A leucine on a helix of serine/arginine repetitive matrix protein 1 lay at the centre of the target site, with a loop carrying lysine, phenylalanine and threonine alongside. An 87-residue minibinder was mutated against this surface, each step starting from the best design so far, the template. All structures and outcomes were model predictions, and none was checked by experiment.

Target sequence: MTAADTAERFRAAVEKRELASMEALFTENVRLLSPVKFTPFEGRPMVLGLFGVLLRTFQDFRYIGHFEGAALTSTDDTEQPSEILLFKAAVDGKEIHGIDLLQFDEDGLIKEFTVMVRPMSAVQALGAAVLAGLTEDGMA

Starting binder: SDDDFFSLDQLVDIVKKEKKKHPNGSDELYERFARFMQWLYFEDDREEDPEKNKRNGLEFEKEFLKLMRKGDMEGIRKLLKKYLELR

In silico complex, binder last:
């Protein structure tokens, strides 16, 4: 599966809110770098649990564009295939404008996922919503 | 810590909101909230002593639960201030 195929499937899964479709898109040891937690979310089960919260937290979520390229991950010393998916959404009535940086392994699976969002007040609303969602789900 | 995502007032408001949402929340619910709050907002990978991080997390969780059972938001503020200063 190519990086482009994986990115398209990921975009479709998010827009359809289909959590089950995401599992096969991540490596086992996937890392998610979040705007609301300094240390990464580690491993496929943890990352899927977080997406379960995110998919129900974001309102009016839509991707508004993308870029393809190559970049270093947080751990690799050679550039990896990468895609940036631009999005807009809302959390608790606060508009969020952000990017999903997807970086792929040699099999085209997502091994690193970085979320960057603006503005600060909306990121803070997202951080509070993530705490509430994880508390409700009991994920550890 | 210069990496504090929330101010003390914001953290207190987050806890007040949780207590208002679940005024008769189970011990398990409040323990989960404390654990995730600790994990999301207070744990720092840059801390060189991982046993200190684990000890602080367990102490936070225990004290937080006691105060949440009482609805003691002044105690919650004091606890949060203490743990922000430790980071």
């Amino acid at each position: 599966m190519t990086a482009a195929d994986t990115a398209e499937r990921f975009r479709a899964a998010v827009e359809k809110r289909e959590l089950a479709s995401m599992e096969a898109l991540f490596t086992e040891n996937v890392r998610l770098l979040s705007p609301v937690k300094f240390t990464p979310f580690e491993g496929r089960p943890m990352v899927l649990g977080l997406f379960g919260v995110l998919l129900r937290t974001f309102q009016d979520f839509r991707y508004i564009g993308h870029f393809e390229g190559a970049a270093l991950t947080s751990t690799d010393d050679t550039e990896q295939p990468s895609e940036i998916l631009l999005f807009k959404a809302a959390v608790d009535g606060k508009e969020i404008h952000g990017i999903d940086l997807l970086q792929f392994d040699e099999d085209g699976l997502i091994k690193e996922f970085t979320v960057m969002v603006r503005p600060m007040s909306a990121v803070q609303a997202l951080g509070a919503a993530v705490l509430a969602g994880l508390t409700e789900d009991g994920m550890a | 810590s210069d990496d504090d995502f929330f101010s003390l007032d914001q953290l207190v408001d987050i806890v007040k909101k949780e207590k208002k949402k679940h005024p008769n929340g189970s011990d398990e619910l409040y323990e989960r909230f404390a654990r995730f709050m600790q994990w999301l907002y207070f744990e720092d990978d840059r801390e060189e002593d991982p046993e200190k991080n684990k000890r602080n997390g367990l102490e936070f969780e225990k004290e937080f639960l006691k105060l949440m059972r009482k609805g003691d938001m002044e105690g919650i503020r004091k606890l949060l201030k203490k743990y922000l200063e430790l980071r």

At the start, Phe33, Met37, Leu40 and Tyr41 in the binder's second helix surrounded that leucine, target Leu131. Binder Phe5 and Phe6, in the N-terminal loop, lay against target Gln124, while binder Trp39, Asp45 and Arg46 met the target loop around Lys37, Phe38 and Thr39.

## Step 1: p.Asp45Glu

With p.Asp45Glu, in the loop after the binder's second helix, predicted binding was weaker. Aspartate had rested against target Phe38 and Thr39, whereas glutamate touched only Phe38. The charge was unchanged, so the extra length may have fitted poorly in this background. The starting design remained the template.

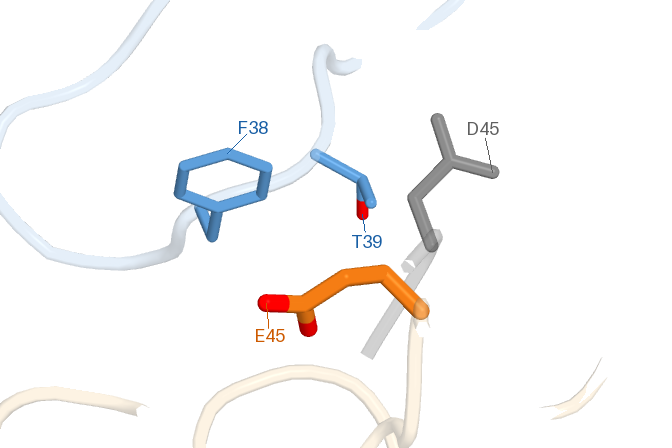
Binder p.Asp45Glu beside target Phe38 and Thr39, with the old side chain gray, the new one orange and target residues blue. Throughout, dashed lines are the polar contacts of just the one model drawn; the text goes by what most predictions agree on, which may be fewer bonds.

## Step 2: p.Phe5Leu

With p.Phe5Leu, in the N-terminal loop, predicted binding was stronger. Leucine kept the packing against target Val123 and Gln124 and the backbone hydrogen bond to Gln124, and it also reached target Val36. A branched aliphatic chain probably fitted between the valines better than a ring. Binder Phe6 gained target Ala128, while binder Gln10 and Ile14 lost their respective links to Gln124 and Ala128. The mutation was carried forward.

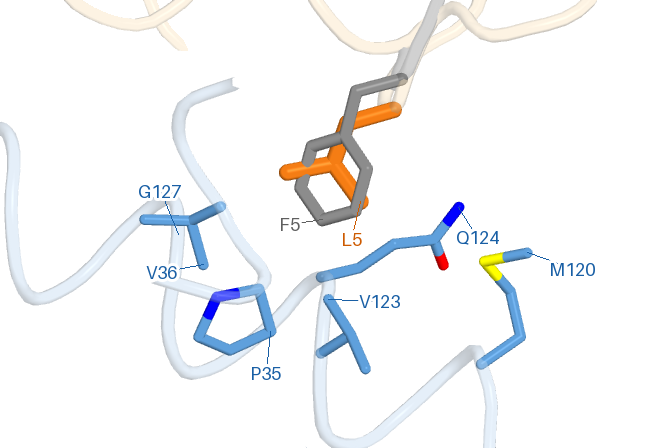
Binder p.Phe5Leu among target Val36, Val123 and Gln124.

## Step 3: p.Phe6His and p.Glu43Trp

The loop mutations p.Phe6His and p.Glu43Trp came out far behind in the prediction. In the template, binder Phe6 covered target Gln124, Gly127 and Ala128, and binder Glu43 formed a salt bridge with target Lys37 and a hydrogen bond to Thr39. The variant could not be placed reliably on the target, and neither mutation could be blamed alone. Both were dropped.

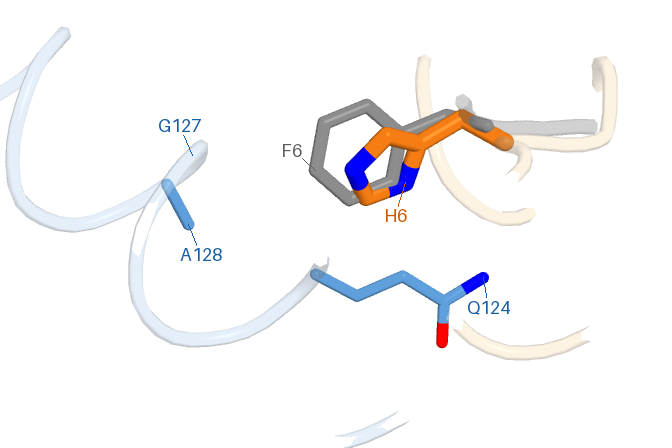
Binder p.Phe6His laid onto the template's pose, near target Gln124, Gly127 and Ala128.

## Step 4: p.Phe6Asn

On its own, p.Phe6Asn was predicted to be strongly deleterious and was not kept. No trustworthy binding geometry emerged. Glycine and alanine leave a flat patch on a helix that suits an aromatic ring, and a small polar amide was presumably a poor cover for target Gly127 and Ala128.

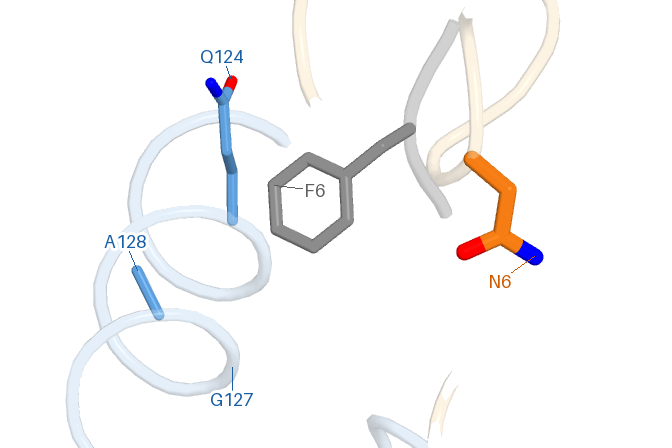
Binder p.Phe6Asn with target Gln124, Gly127 and Ala128.

## Step 5: p.Gln10Val and p.Glu43His

When p.Gln10Val in the first helix was paired with p.Glu43His, predicted affinity fell steeply. Valine packed against target Gln124, which glutamine had only grazed, but histidine kept neither of glutamate's bonds to target Lys37 and Thr39. Binder Leu5 and Phe6 also lost some packing, although new contacts appeared elsewhere. Either mutation could have been responsible, and the template stood.

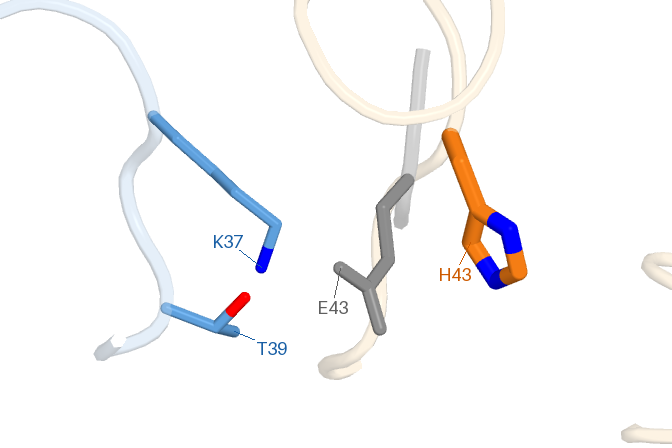
Binder p.Glu43His next to target Lys37 and Thr39.

## Step 6: p.Phe6Met

After p.Phe6Met, the modelled interaction got much weaker. Methionine retained target Gln124 but not Gly127 or Ala128, and neighbouring binder Leu5 lost its packing on target Val36, Val123 and Gln124. Hydrophobicity alone seemed insufficient: the rigid ring may have helped seat the whole loop. The template kept Phe6.

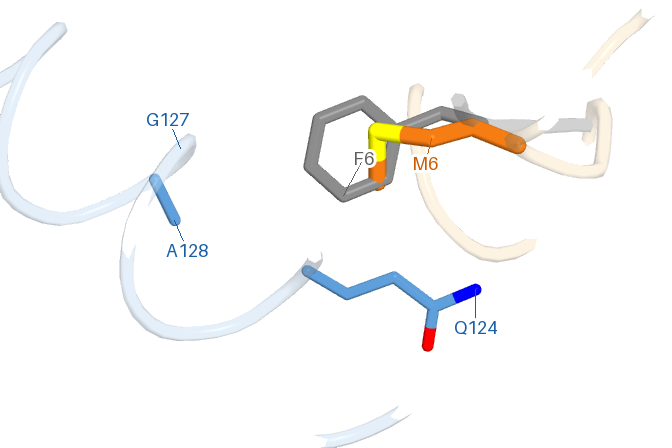
Binder p.Phe6Met facing target Gln124, Gly127 and Ala128.

## Step 7: p.Phe36Trp

In the second helix, p.Phe36Trp was predicted to be neutral. Tryptophan held on to target Leu134 and Met139 and exchanged Thr135 and Gly138 for Met46. Elsewhere, binder Asp45 gained a salt bridge with target Lys37, while binder Phe6 and Leu40 lost some packing. Gains and losses may have cancelled, and the mutation was not adopted.

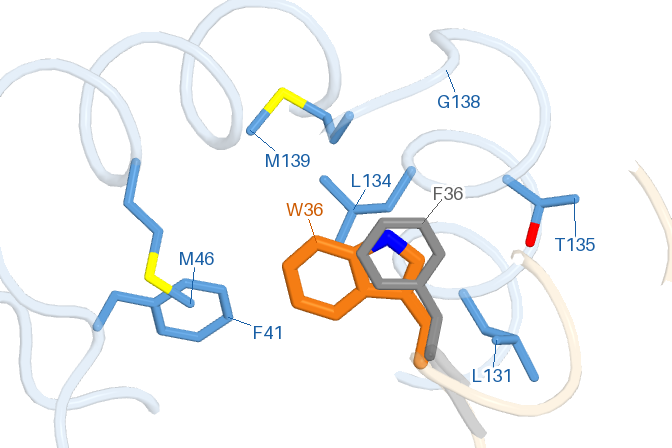
Binder p.Phe36Trp amid target Met46, Leu134, Thr135, Gly138 and Met139.

## Step 8: p.Leu29Arg

With p.Leu29Arg, also in the second helix, predicted affinity rose. Leucine had scarcely reached target Thr135. Arginine lay against it and formed a salt bridge with target Glu136, replacing binder Lys21 as that residue's partner. Its long stem and charged tip apparently suited this polar edge by supplying both packing and charge pairing. Arg29 joined the template.

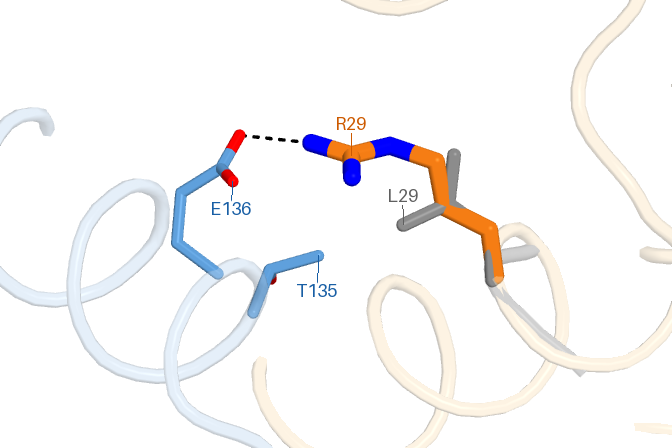
Binder p.Leu29Arg beside target Thr135 and Glu136.

## Step 9: p.Tyr41Val and p.Phe64Leu

Together, p.Tyr41Val and p.Phe64Leu made predicted binding far weaker, and neither was retained. Binder Tyr41 had lain against target Gly127 and Leu131 and hydrogen-bonded to the Gly127 backbone, whereas binder Phe64, in the third helix, had no lasting target contact. The model found no dependable placement for the variant. Valine lacks tyrosine's reach and hydroxyl, a plausible cause, but the other mutation might have disturbed the binder's fold.

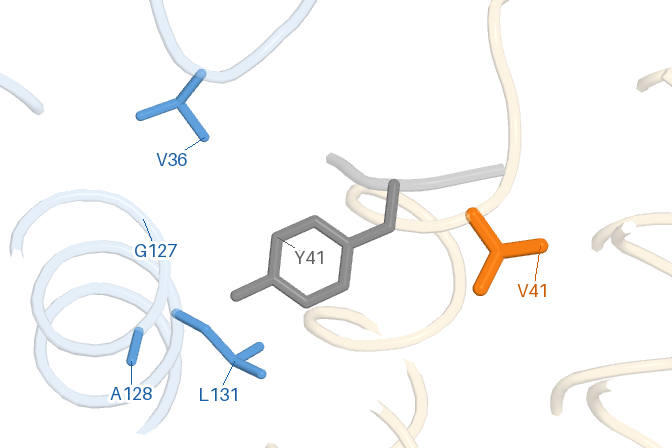
Binder p.Tyr41Val laid onto the template's pose, near target Val36, Gly127, Ala128 and Leu131.

## Step 10: p.Glu18Asn

The first-helix mutation p.Glu18Asn came out far behind in the prediction and was discarded. Glutamate had only brushed target Thr135, and asparagine made no persistent contact. Binder Phe36, Trp39 and Leu40 lost their packing on target Gly138, Met139 and Leu134, respectively. The mutated residue's own contacts did not explain so large an effect.

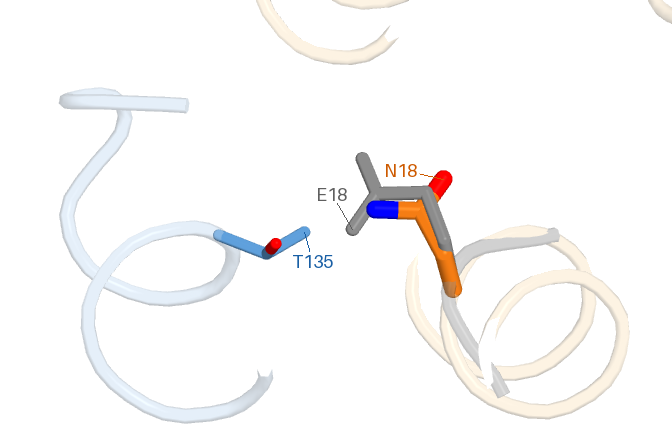
Binder p.Glu18Asn near target Thr135, with the old binder laid onto the new pose.

## Step 11: p.Phe36Leu and p.Asp45Glu

The combination of p.Phe36Leu and p.Asp45Glu came out ahead in the prediction. Leucine kept target Leu134 and Thr135 and traded Gly138 and Met139 for Ala140, while binder residue 45 shifted from target Phe38 to Thr39. Binder Leu40 newly reached target Phe41, and binder Tyr41 reached target Val36, so the helix may have settled more snugly. Although p.Asp45Glu had been unfavorable in step 1, the background now differed and p.Phe36Leu was never tried alone. The gain therefore belonged to the pair, and both entered the template.

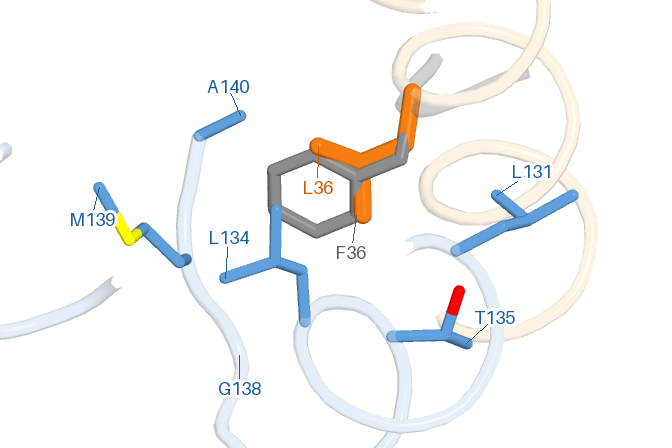
Binder p.Phe36Leu among target Leu134, Thr135, Gly138, Met139 and Ala140.

## Step 12: p.Gln10Met

Following p.Gln10Met, predicted affinity fell sharply. Methionine turned a marginal touch on target Gln124 into packing, but binder Leu5 lost target Val36 and Val123 along with its backbone hydrogen bond to Gln124. As may also have happened with valine in step 5, a hydrophobic group here perhaps unsettled the N-terminal loop. Gln10 stayed in the template.

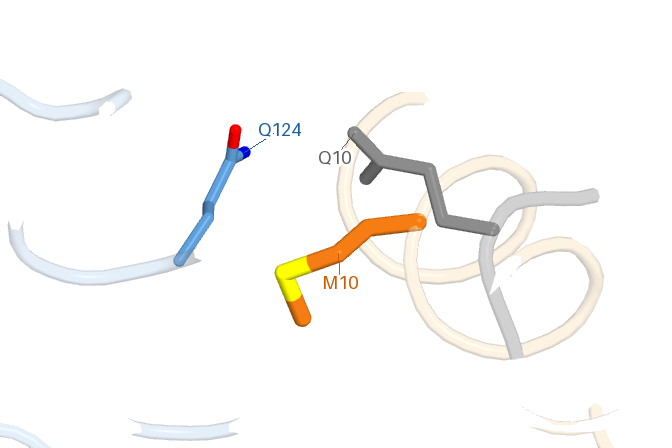
Binder p.Gln10Met next to target Gln124.

## Step 13: p.Met37Tyr

In the second helix, p.Met37Tyr was predicted to be highly deleterious and was left out. Both side chains contacted target Leu131. Binder Tyr41 gained a hydrogen bond to the target Ala128 backbone, but binder Leu5 lost packing on target Val36 and Gln124, and binder Phe6 left target Gly127. The bulkier, stiffer ring may have shifted the binder on the site.

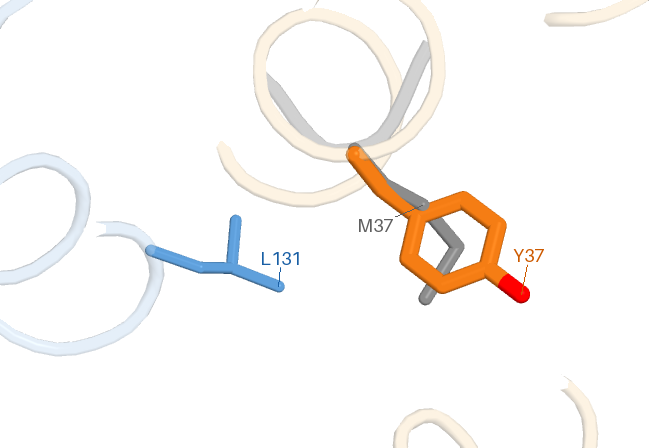
Binder p.Met37Tyr against target Leu131.

## Step 14: p.Glu43Arg

The charge reversal p.Glu43Arg left predicted binding about the same. Arginine gave up glutamate's contacts with target Lys37 and Thr39 and lay against target Phe38, while binder His22 gained a hydrogen bond to target Glu136. These new contacts may have compensated, which suggested that loss of the salt bridge alone did not account for steps 3 and 5. The template retained Glu43.

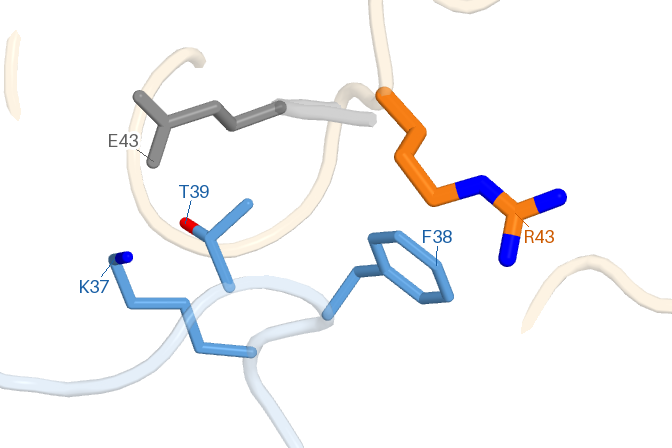
Binder p.Glu43Arg alongside target Lys37, Phe38 and Thr39.

## Step 15: p.Leu40Phe

With p.Leu40Phe, in the second helix, the modelled interaction got far weaker. Leucine had bridged target Lys37 and Phe41 in the loop and Val130, Leu131 and Leu134 in the helix. Phenylalanine added target Val36 but lost Leu131, and binder Phe6 and Tyr41 both lost packing on target Gly127. The ring was probably too large for this pocket, and the mutation was rejected.

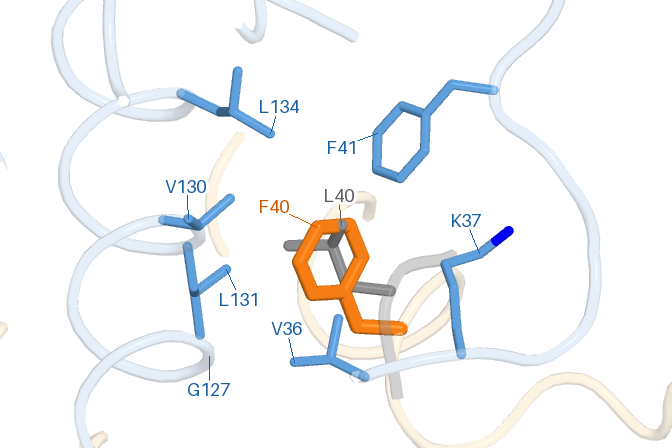
Binder p.Leu40Phe surrounded by target Val36, Lys37, Phe41, Val130, Leu131 and Leu134.

## Step 16: p.Phe6Leu and p.Asp44Asn

The loop mutations p.Phe6Leu and p.Asp44Asn brought a large fall in predicted affinity. Leucine touched target Gln124 but missed Gly127, and asparagine lost aspartate's faint contact with target Phe38. The salt bridge from binder Glu43 to target Lys37 also disappeared. The result fitted a preference for phenylalanine at binder position 6, though the two effects were not separated. Neither mutation was kept.

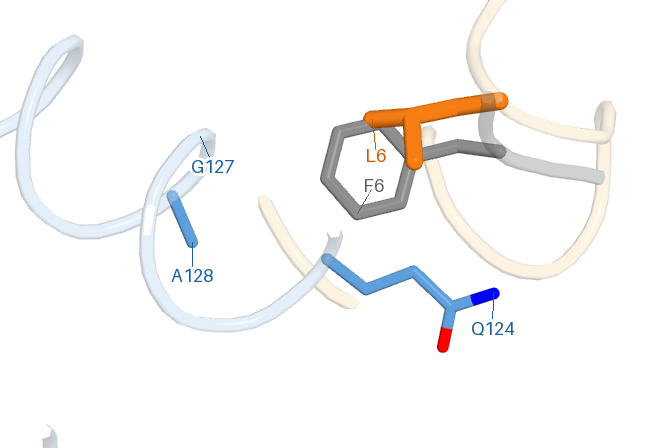
Binder p.Phe6Leu with target Gln124, Gly127 and Ala128.

## The resulting design

The best design carried p.Phe5Leu, p.Leu29Arg, p.Phe36Leu and p.Asp45Glu. It came out far ahead of the start in the prediction, with a confidently modelled interface.

Final binder: SDDDLFSLDQLVDIVKKEKKKHPNGSDERYERFARLMQWLYFEDEREEDPEKNKRNGLEFEKEFLKLMRKGDMEGIRKLLKKYLELR

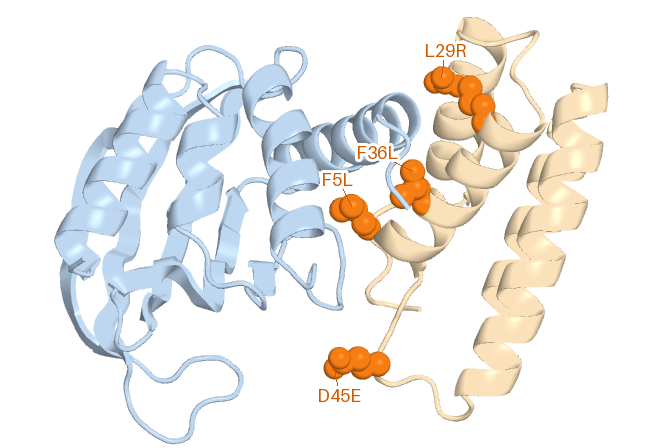
The whole final complex, with the target pale blue, the binder pale orange and side chains that differ from the start as orange spheres.

## What the predictions favored

The predictions favored a hydrophobic helix face over target Leu131 and Leu134, formed by binder Phe33, Leu36, Met37, Leu40 and Tyr41, with the tyrosine also bonding to the target Gly127 backbone. In the binder's N-terminal loop, they favored leucine at position 5, between target Val36 and Val123, and phenylalanine at position 6, across target Gln124 and Gly127. At the polar edge, arginine at binder position 29 suited target Thr135 and Glu136. Binder Arg32, Phe33 and Trp39 made contacts in both the starting and final designs but were never varied.

There was some latitude at binder position 36, which tolerated tryptophan, and at 43, which tolerated arginine, while Glu45 was favored only together with Leu36. The changes to avoid, according to the predictions, were aromatic rings at binder positions 37 and 40, replacement of Phe6, hydrophobic residues at 10, asparagine at 18 and, less certainly, loss of Tyr41.